# Designing a minibinder against a bacterial sulfur carrier protein

How does a small helical protein grip a hydrophobic patch bordered by charged side chains and a glycine tail that offers little but backbone? That was the problem posed by this site on the sulfur carrier subunit of bacterial molybdopterin synthase.

Target sequence: MKITVKLFATLREGRGKIIEMECKEGKKIREILHDLKIEEKEVAILLKNGISSKMDVVPSCGDYLSIFPPVGGG

Starting binder, 74 residues: SKKKKIKKMKKKKLKKFLKKLAKKVGEESAMTREIIEDALELLDEGETEAVDQIIDKIVDSYDGIVDEVMEEVL

Modelled complex:
């Protein structure tokens, strides 16, 4: 299963802007983030193909994930 | 509502709004400026749901600055 992960703002640091990944089928977005060493608290907006998604979702081959960190000093 | 007013703006006006917002927010947070500049790219790409969600987060965190920029653009 091949997916594309686009990282925004400070999430790009040490990782790059766009990451193409090969993952086992059935891998949840939560697990993909873990492999990138991104903690769940570092994610404020999660999109799959431009549409809001959840950590428990299993992406399909060719899916495009966009990940944004929290805004402001919250 | 402020969020709805911003989301109803035509693309050209919304770009102007986001550019001014990035400048003023950048005085407080370089990370948030980057997020807004990323939103400008997403808007050009037609990723309107992504832009809308970023707007929601910015309004929640920078209410006063958002008011200032809205008055300048409107």
């Amino acid at each position: 299963m091949k997916i594309t992960v686009k990282l925004f703002a400070t999430l790009r640091e040490g990782r790059g802007k766009i990451i193409e990944m090969e993952c086992k089928e059935g891998k949840k977005i939560r697990e993909i983030l873990h492999d990138l060493k991104i903690e769940e608290k570092e994610v404020a907006i999660l999109l799959k193909n431009g549409i809001s998604s959840k950590m428990d979702v299993v992406p399909s081959c060719g899916d495009y994930l966009s990940i944004f960190p929290p805004v402001g000093g919250g | 509502s402020k969020k709805k007013k911003i989301k109803k703006m035509k693309k050209k006006k919304l770009k102007k709004f986001l550019k001014k917002l990035a400048k003023k927010v950048g005085e407080e947070s370089a990370m948030t400026r980057e997020i807004i500049e990323d939103a400008l790219e997403l808007l050009d790409e037609g990723e309107t749901e992504a832009v809308d969600q970023i707007i929601d987060k910015i309004v929640d965190s920078y209410d006063g600055i958002v008011d200032e920029v809205m008055e300048e653009v409107l």

The structures and binding effects described here, however plausible, are predictions rather than measurements.

Binder helices 3 and 4 lay across target F8, I45, F68 and V71, while binder E34 and D38 paired with target R12, and binder E41 with target K17. Each mutant was made from the baseline, the best design up to that point, and its mutations were carried forward only if it did better.

## 1. E34L

The predicted effect of E34L on binding was neutral. Leucine in helix 3 kept the contact with target A9 but gave up the salt bridge to R12, suggesting that this charge pair contributed little.

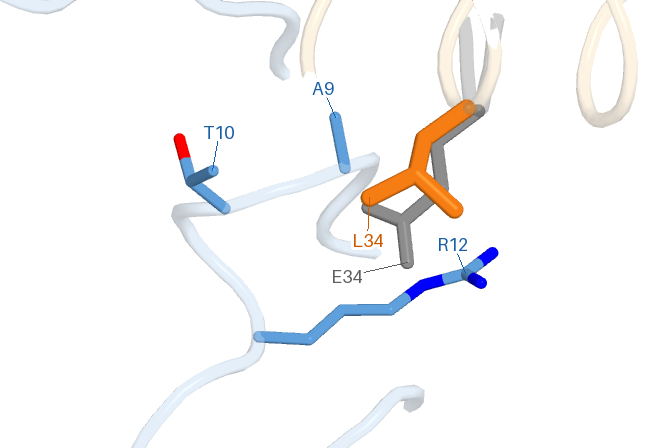
E34L beside target A9, T10 and R12, with the old side chain gray, the new one orange and target residues blue. Here and below, any dashes link polar atoms that lie close in one sampled model; some don't hold up in repeat predictions, and the text doesn't count them.

## 2. Y62F

The binder was changed by Y62F, with no net effect on computed binding. This loop residue still touched target G72 and now reached V71 too. The tyrosine hydroxyl appeared dispensable.

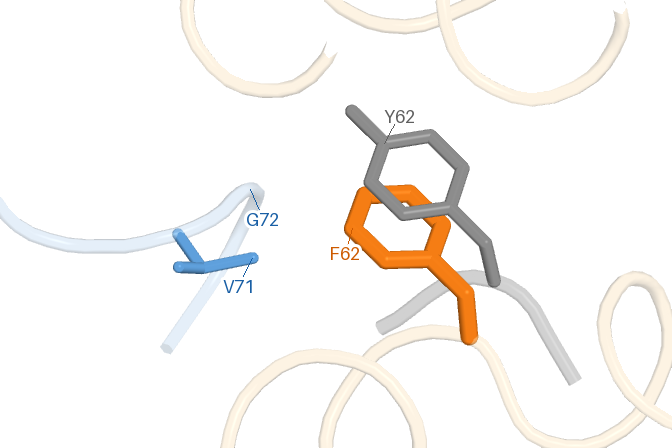
Y62F beside target V71 and G72.

## 3. I54V

With I54V, predicted binding went up. Isoleucine in helix 4 had touched target I45 and F68, whereas valine, a carbon smaller, met only F68. A smaller hydrophobic side chain may have let the helix settle more comfortably against the target's strands. This mutant became the baseline.

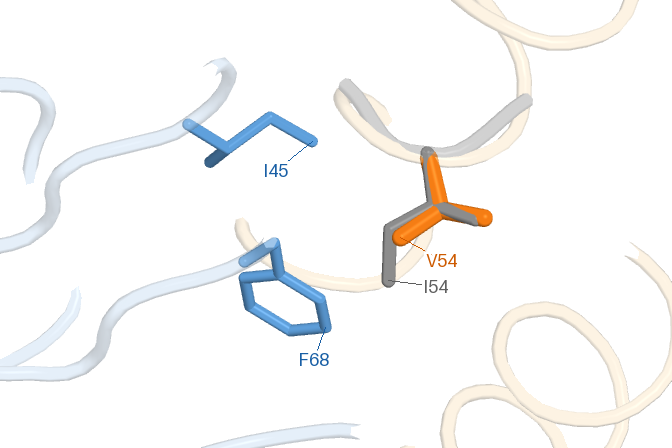
I54V beside target I45 and F68.

## 4. E34W, Q53S and Y62E

The model suggested that E34W, Q53S and Y62E left affinity lower than before. Tryptophan traded the salt bridge with target R12 for contacts with T10 and E13, serine stayed on target I45, and binder S61 gained target V71. Glutamate, however, only grazed target G72 and G74. Replacing a ring with a charge beside the tail may have hurt, but no mutation was isolated.

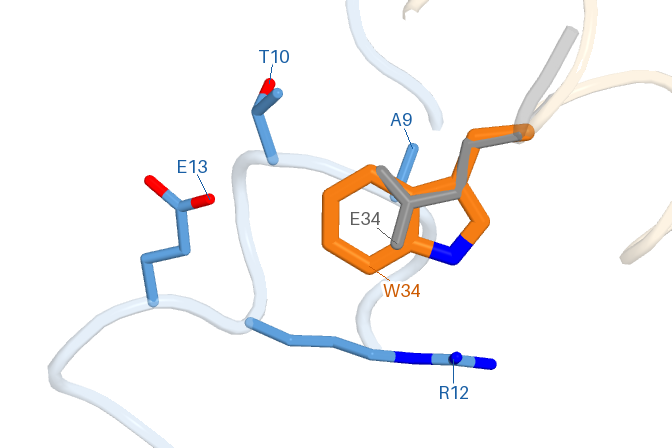
E34W beside target A9, T10, R12 and E13.

## 5. Q53E

Upon Q53E, the complex was predicted to form as readily as before. Glutamate rested on target I45 as the similarly shaped glutamine had. Binder M31 gained target P69, while binder E34 lost its salt bridge to target R12, again without evident cost.

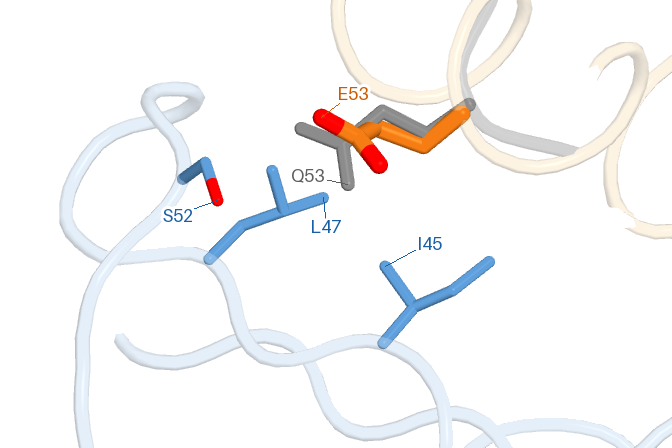
Q53E beside target I45, L47 and S52.

## 6. E28A and S29T

Carrying E28A and S29T, the binder formed a weaker modelled interaction than the baseline did. Neither position held a lasting contact with the target before or after, so the contacts did not explain the loss.

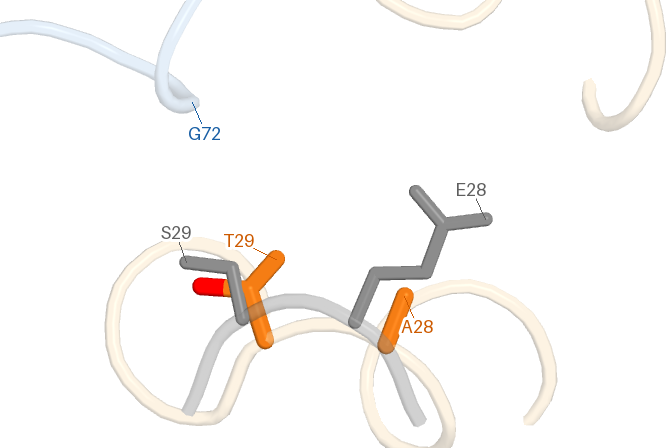
E28A and S29T near target G72.

## 7. M31F and T32F

The predicted effect of M31F and T32F was a large reduction in binding. Methionine had lain against target T10, while threonine touched target V71 and hydrogen-bonded to the G72 backbone. The mutant could not be placed reliably. Phenylalanine's side chain cannot make that bond, and the rings may have crowded the tail.

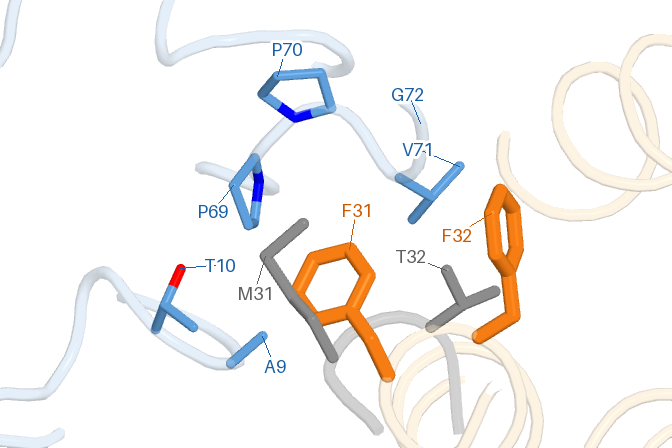
M31F and T32F with target T10, V71 and G72.

## 8. M31R

The binder was changed by M31R, and a large enhancement of predicted binding followed. Arginine kept the contact with target T10, added P69, and hydrogen-bonded to the backbone of P70 and G72. Exposed backbone carbonyls welcome hydrogen-bond donors, which methionine's side chain lacks, and this probably explained the gain. Although binder E34 now sat near the like charge of target E13, the mutant became the baseline.

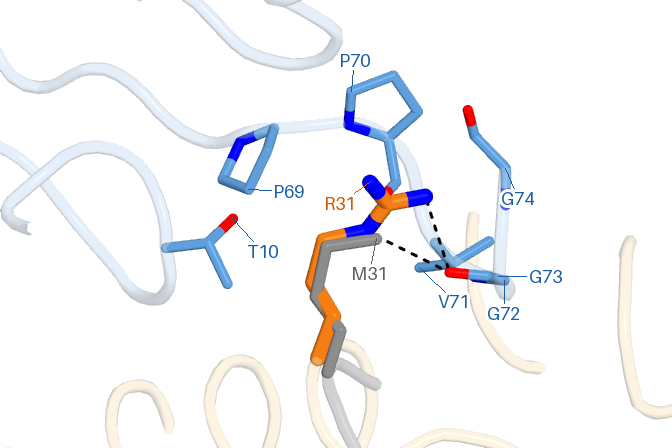
M31R beside target T10, P69, P70 and G72.

## 9. R31K and L40V

With R31K and L40V, computed binding went up. Lysine retained target T10 and the bond to the P70 backbone, but let go of P69 and G72. Binder position 40 made no persistent target contact in either form, while binder A50 gained target F68. These contacts did not reveal which mutation helped, and both entered the baseline.

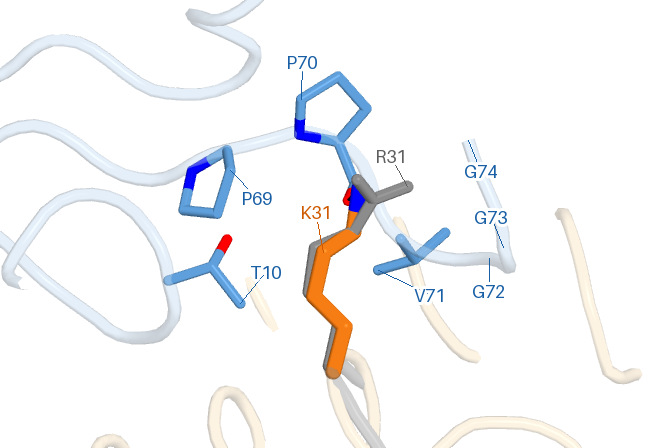
R31K beside target T10, P69, P70 and G72.

## 10. K16R

The model suggested that K16R left affinity where it was. This helix 2 position kept its positive charge and stayed out of the interface.

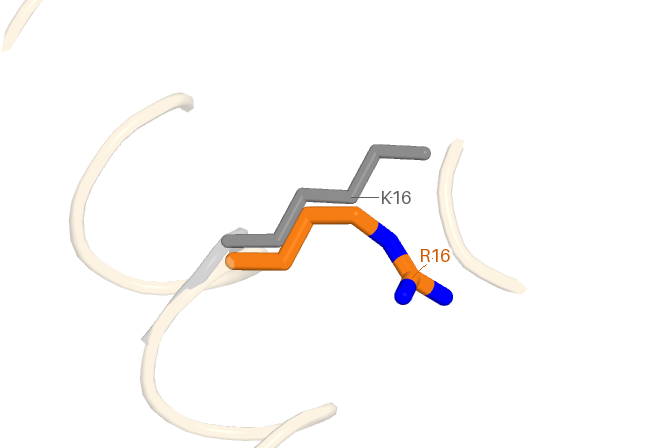
K16R, with no target residue close enough to show.

## 11. K31R, Q53K and I58V

Upon K31R, Q53K and I58V, the modelled complex formed about as readily as before. Arginine recovered target P69 and the G72 backbone bond, lysine lay on target I45, and valine nearly lost touch with target V71. Binder E49 and A50 gained packing against target S52 and L47, respectively. The added contacts brought no net benefit, so the baseline kept K31.

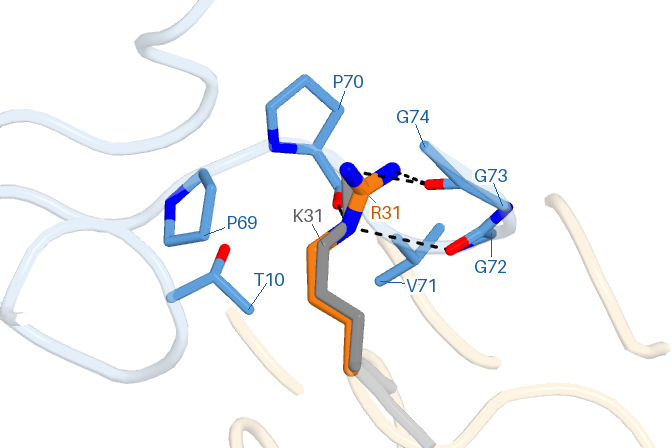
K31R beside target T10, P69, P70 and G72.

## 12. V54L and K57V

Carrying V54L and K57V, the binder was predicted to interact far more weakly than the baseline. Binder V54 had rested on target F68, and binder K57 on target A44 and I45. No trustworthy arrangement emerged for the mutant. Leucine may have fitted poorly against F68, or valine may have lacked lysine's long aliphatic reach.

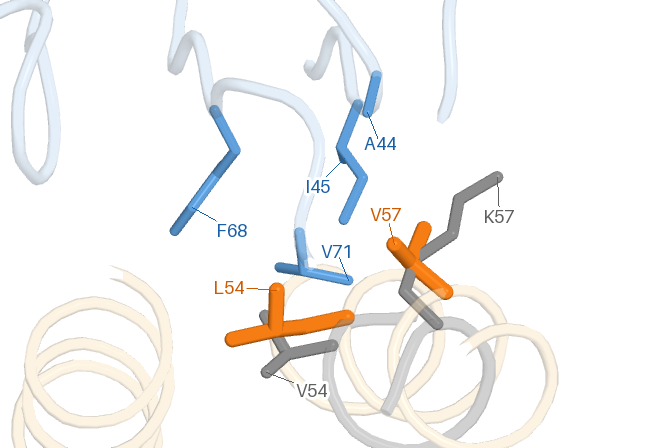
V54L and K57V with target A44, I45, F68 and V71.

## 13. K12A and D63G

Judged against the baseline, the computed effect of K12A and D63G was neutral. Neither position, in helices 2 and 5 respectively, engaged the target before or after, which probably explained why their charges could go.

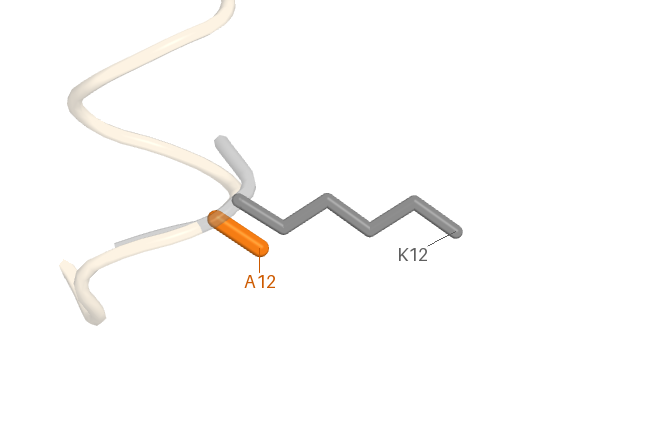
K12A, with no target residue within drawing range.

## 14. K31T and V54W

The binder was changed by K31T and V54W, and predicted binding was severely impaired. The mutant's placement was uncertain. Threonine was probably too short to reach the target P70 backbone as lysine had, and tryptophan too bulky for valine's place on target F68. Either could have accounted for the loss.

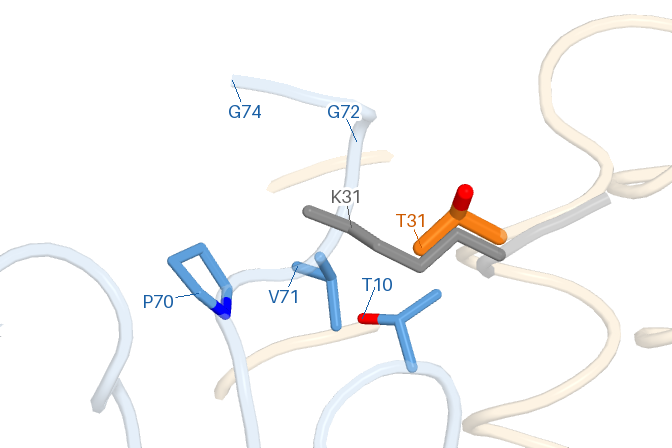
K31T with target T10, P70 and G72.

## 15. E49D, Q53I and V54R

With E49D, Q53I and V54R, predicted binding went down sharply. The original helix 4 residues had touched target L47, I45 and F68, respectively, and the mutant yielded no dependable complex. Forcing a large, charged arginine into that hydrophobic patch was a plausible cause, though it was not tested alone.

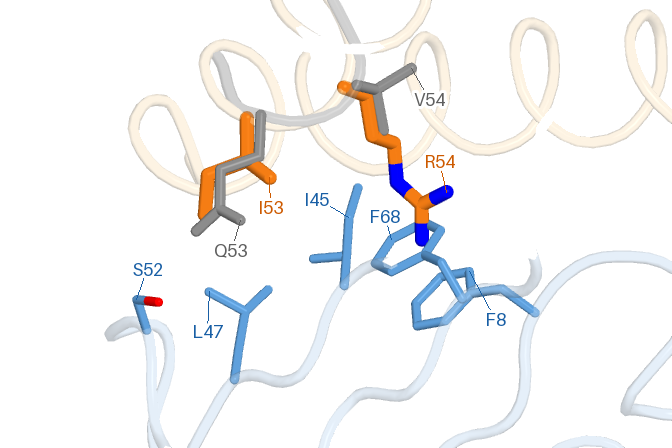
V54R and Q53I laid onto the earlier design's pose, with target F8, I45, L47 and F68.

## 16. D38I, A50M and Y62S

The model suggested that D38I, A50M and Y62S left affinity far lower, with no well-defined binding geometry. Binder D38 had touched target F8, hydrogen-bonded to the A9 backbone and paired with R12. Isoleucine could supply neither polar interaction. Methionine may also have crowded target F68, and serine may have forfeited tyrosine's contact with target V71.

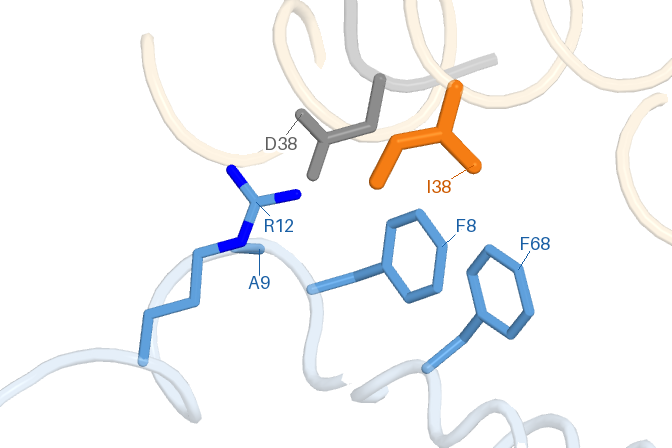
D38I with target F8, A9 and R12.

## 17. D38V and L42F

Upon D38V and L42F, the complex was expected to form far less readily, and its structure was unresolved. Valine removed the carboxylate that had held target A9 and R12, while phenylalanine added bulk where leucine had fitted against target F8 and F68. Suspicion again fell on losing binder D38, but the effects could not be separated.

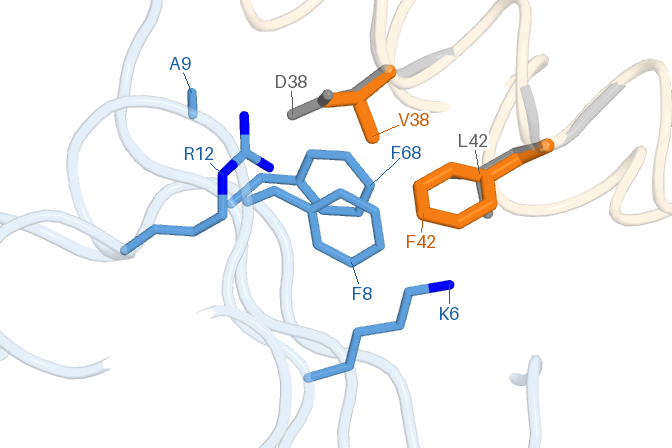
D38V and L42F laid onto the earlier design's pose, with target F8, A9, R12 and F68.

## 18. Q53K, I58V and L74N

Carrying Q53K, I58V and L74N, the binder formed a stronger predicted interaction than the baseline, and all three mutations were kept. Lysine remained on target I45, valine only brushed target V71, and binder A50 gained target L47. The binder's terminal residue had no stable target contact either way. Mutant 11 had combined Q53K and I58V with K31R without benefit, so retaining K31 or adding L74N may have made the difference.

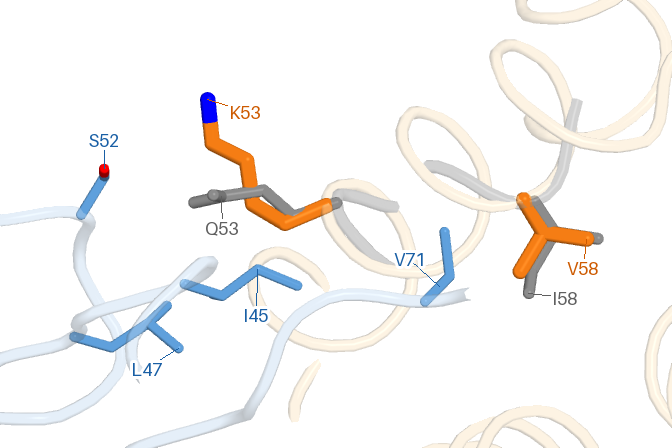
Q53K and I58V beside target I45, L47, S52 and V71.

## What the target wants from a binder

Mutant 18 was the best design overall, predicted to bind far better than the starting binder. It carried M31K, L40V, Q53K, I54V, I58V and L74N.

Final sequence: SKKKKIKKMKKKKLKKFLKKLAKKVGEESAKTREIIEDAVELLDEGETEAVDKVIDKVVDSYDGIVDEVMEEVN

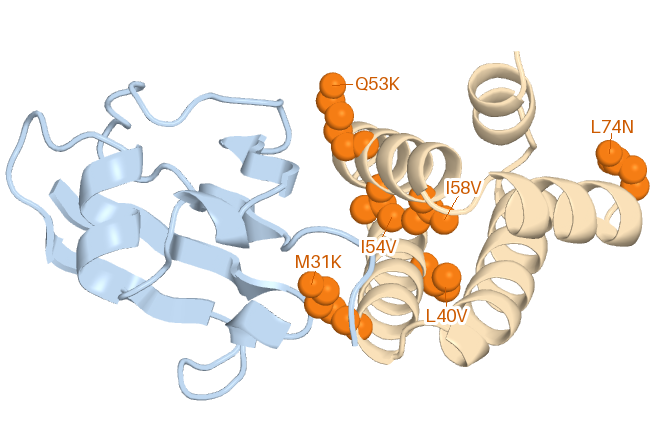
The final complex, with the target pale blue, the binder pale orange and side chains that differ from the start as orange spheres.

The predictions favored a long, positively charged hydrogen-bond donor at binder position 31, reaching the target backbone around P70, and a compact valine at position 54, against target F68. Single mutations supported both preferences, whereas lysine's edge over arginine at position 31 was never isolated.

The favored interface also kept binder T32 bonded to the target's tail and binder D38 holding target A9 and R12. Binder I35, L42, A50 and the aliphatic stem of K57 covered the hydrophobic patch, and acidic E41 and E45 met target K17 and K6. Binder positions 34, 53 and 62 tolerated some substitution.

The predictions argued against larger residues at binder position 54, aromatic rings at 31 and 32, and hydrophobic replacements for D38, although each warning came from combined mutations. Even changing binder positions 28 and 29 together, outside the direct contacts, carried a predicted cost.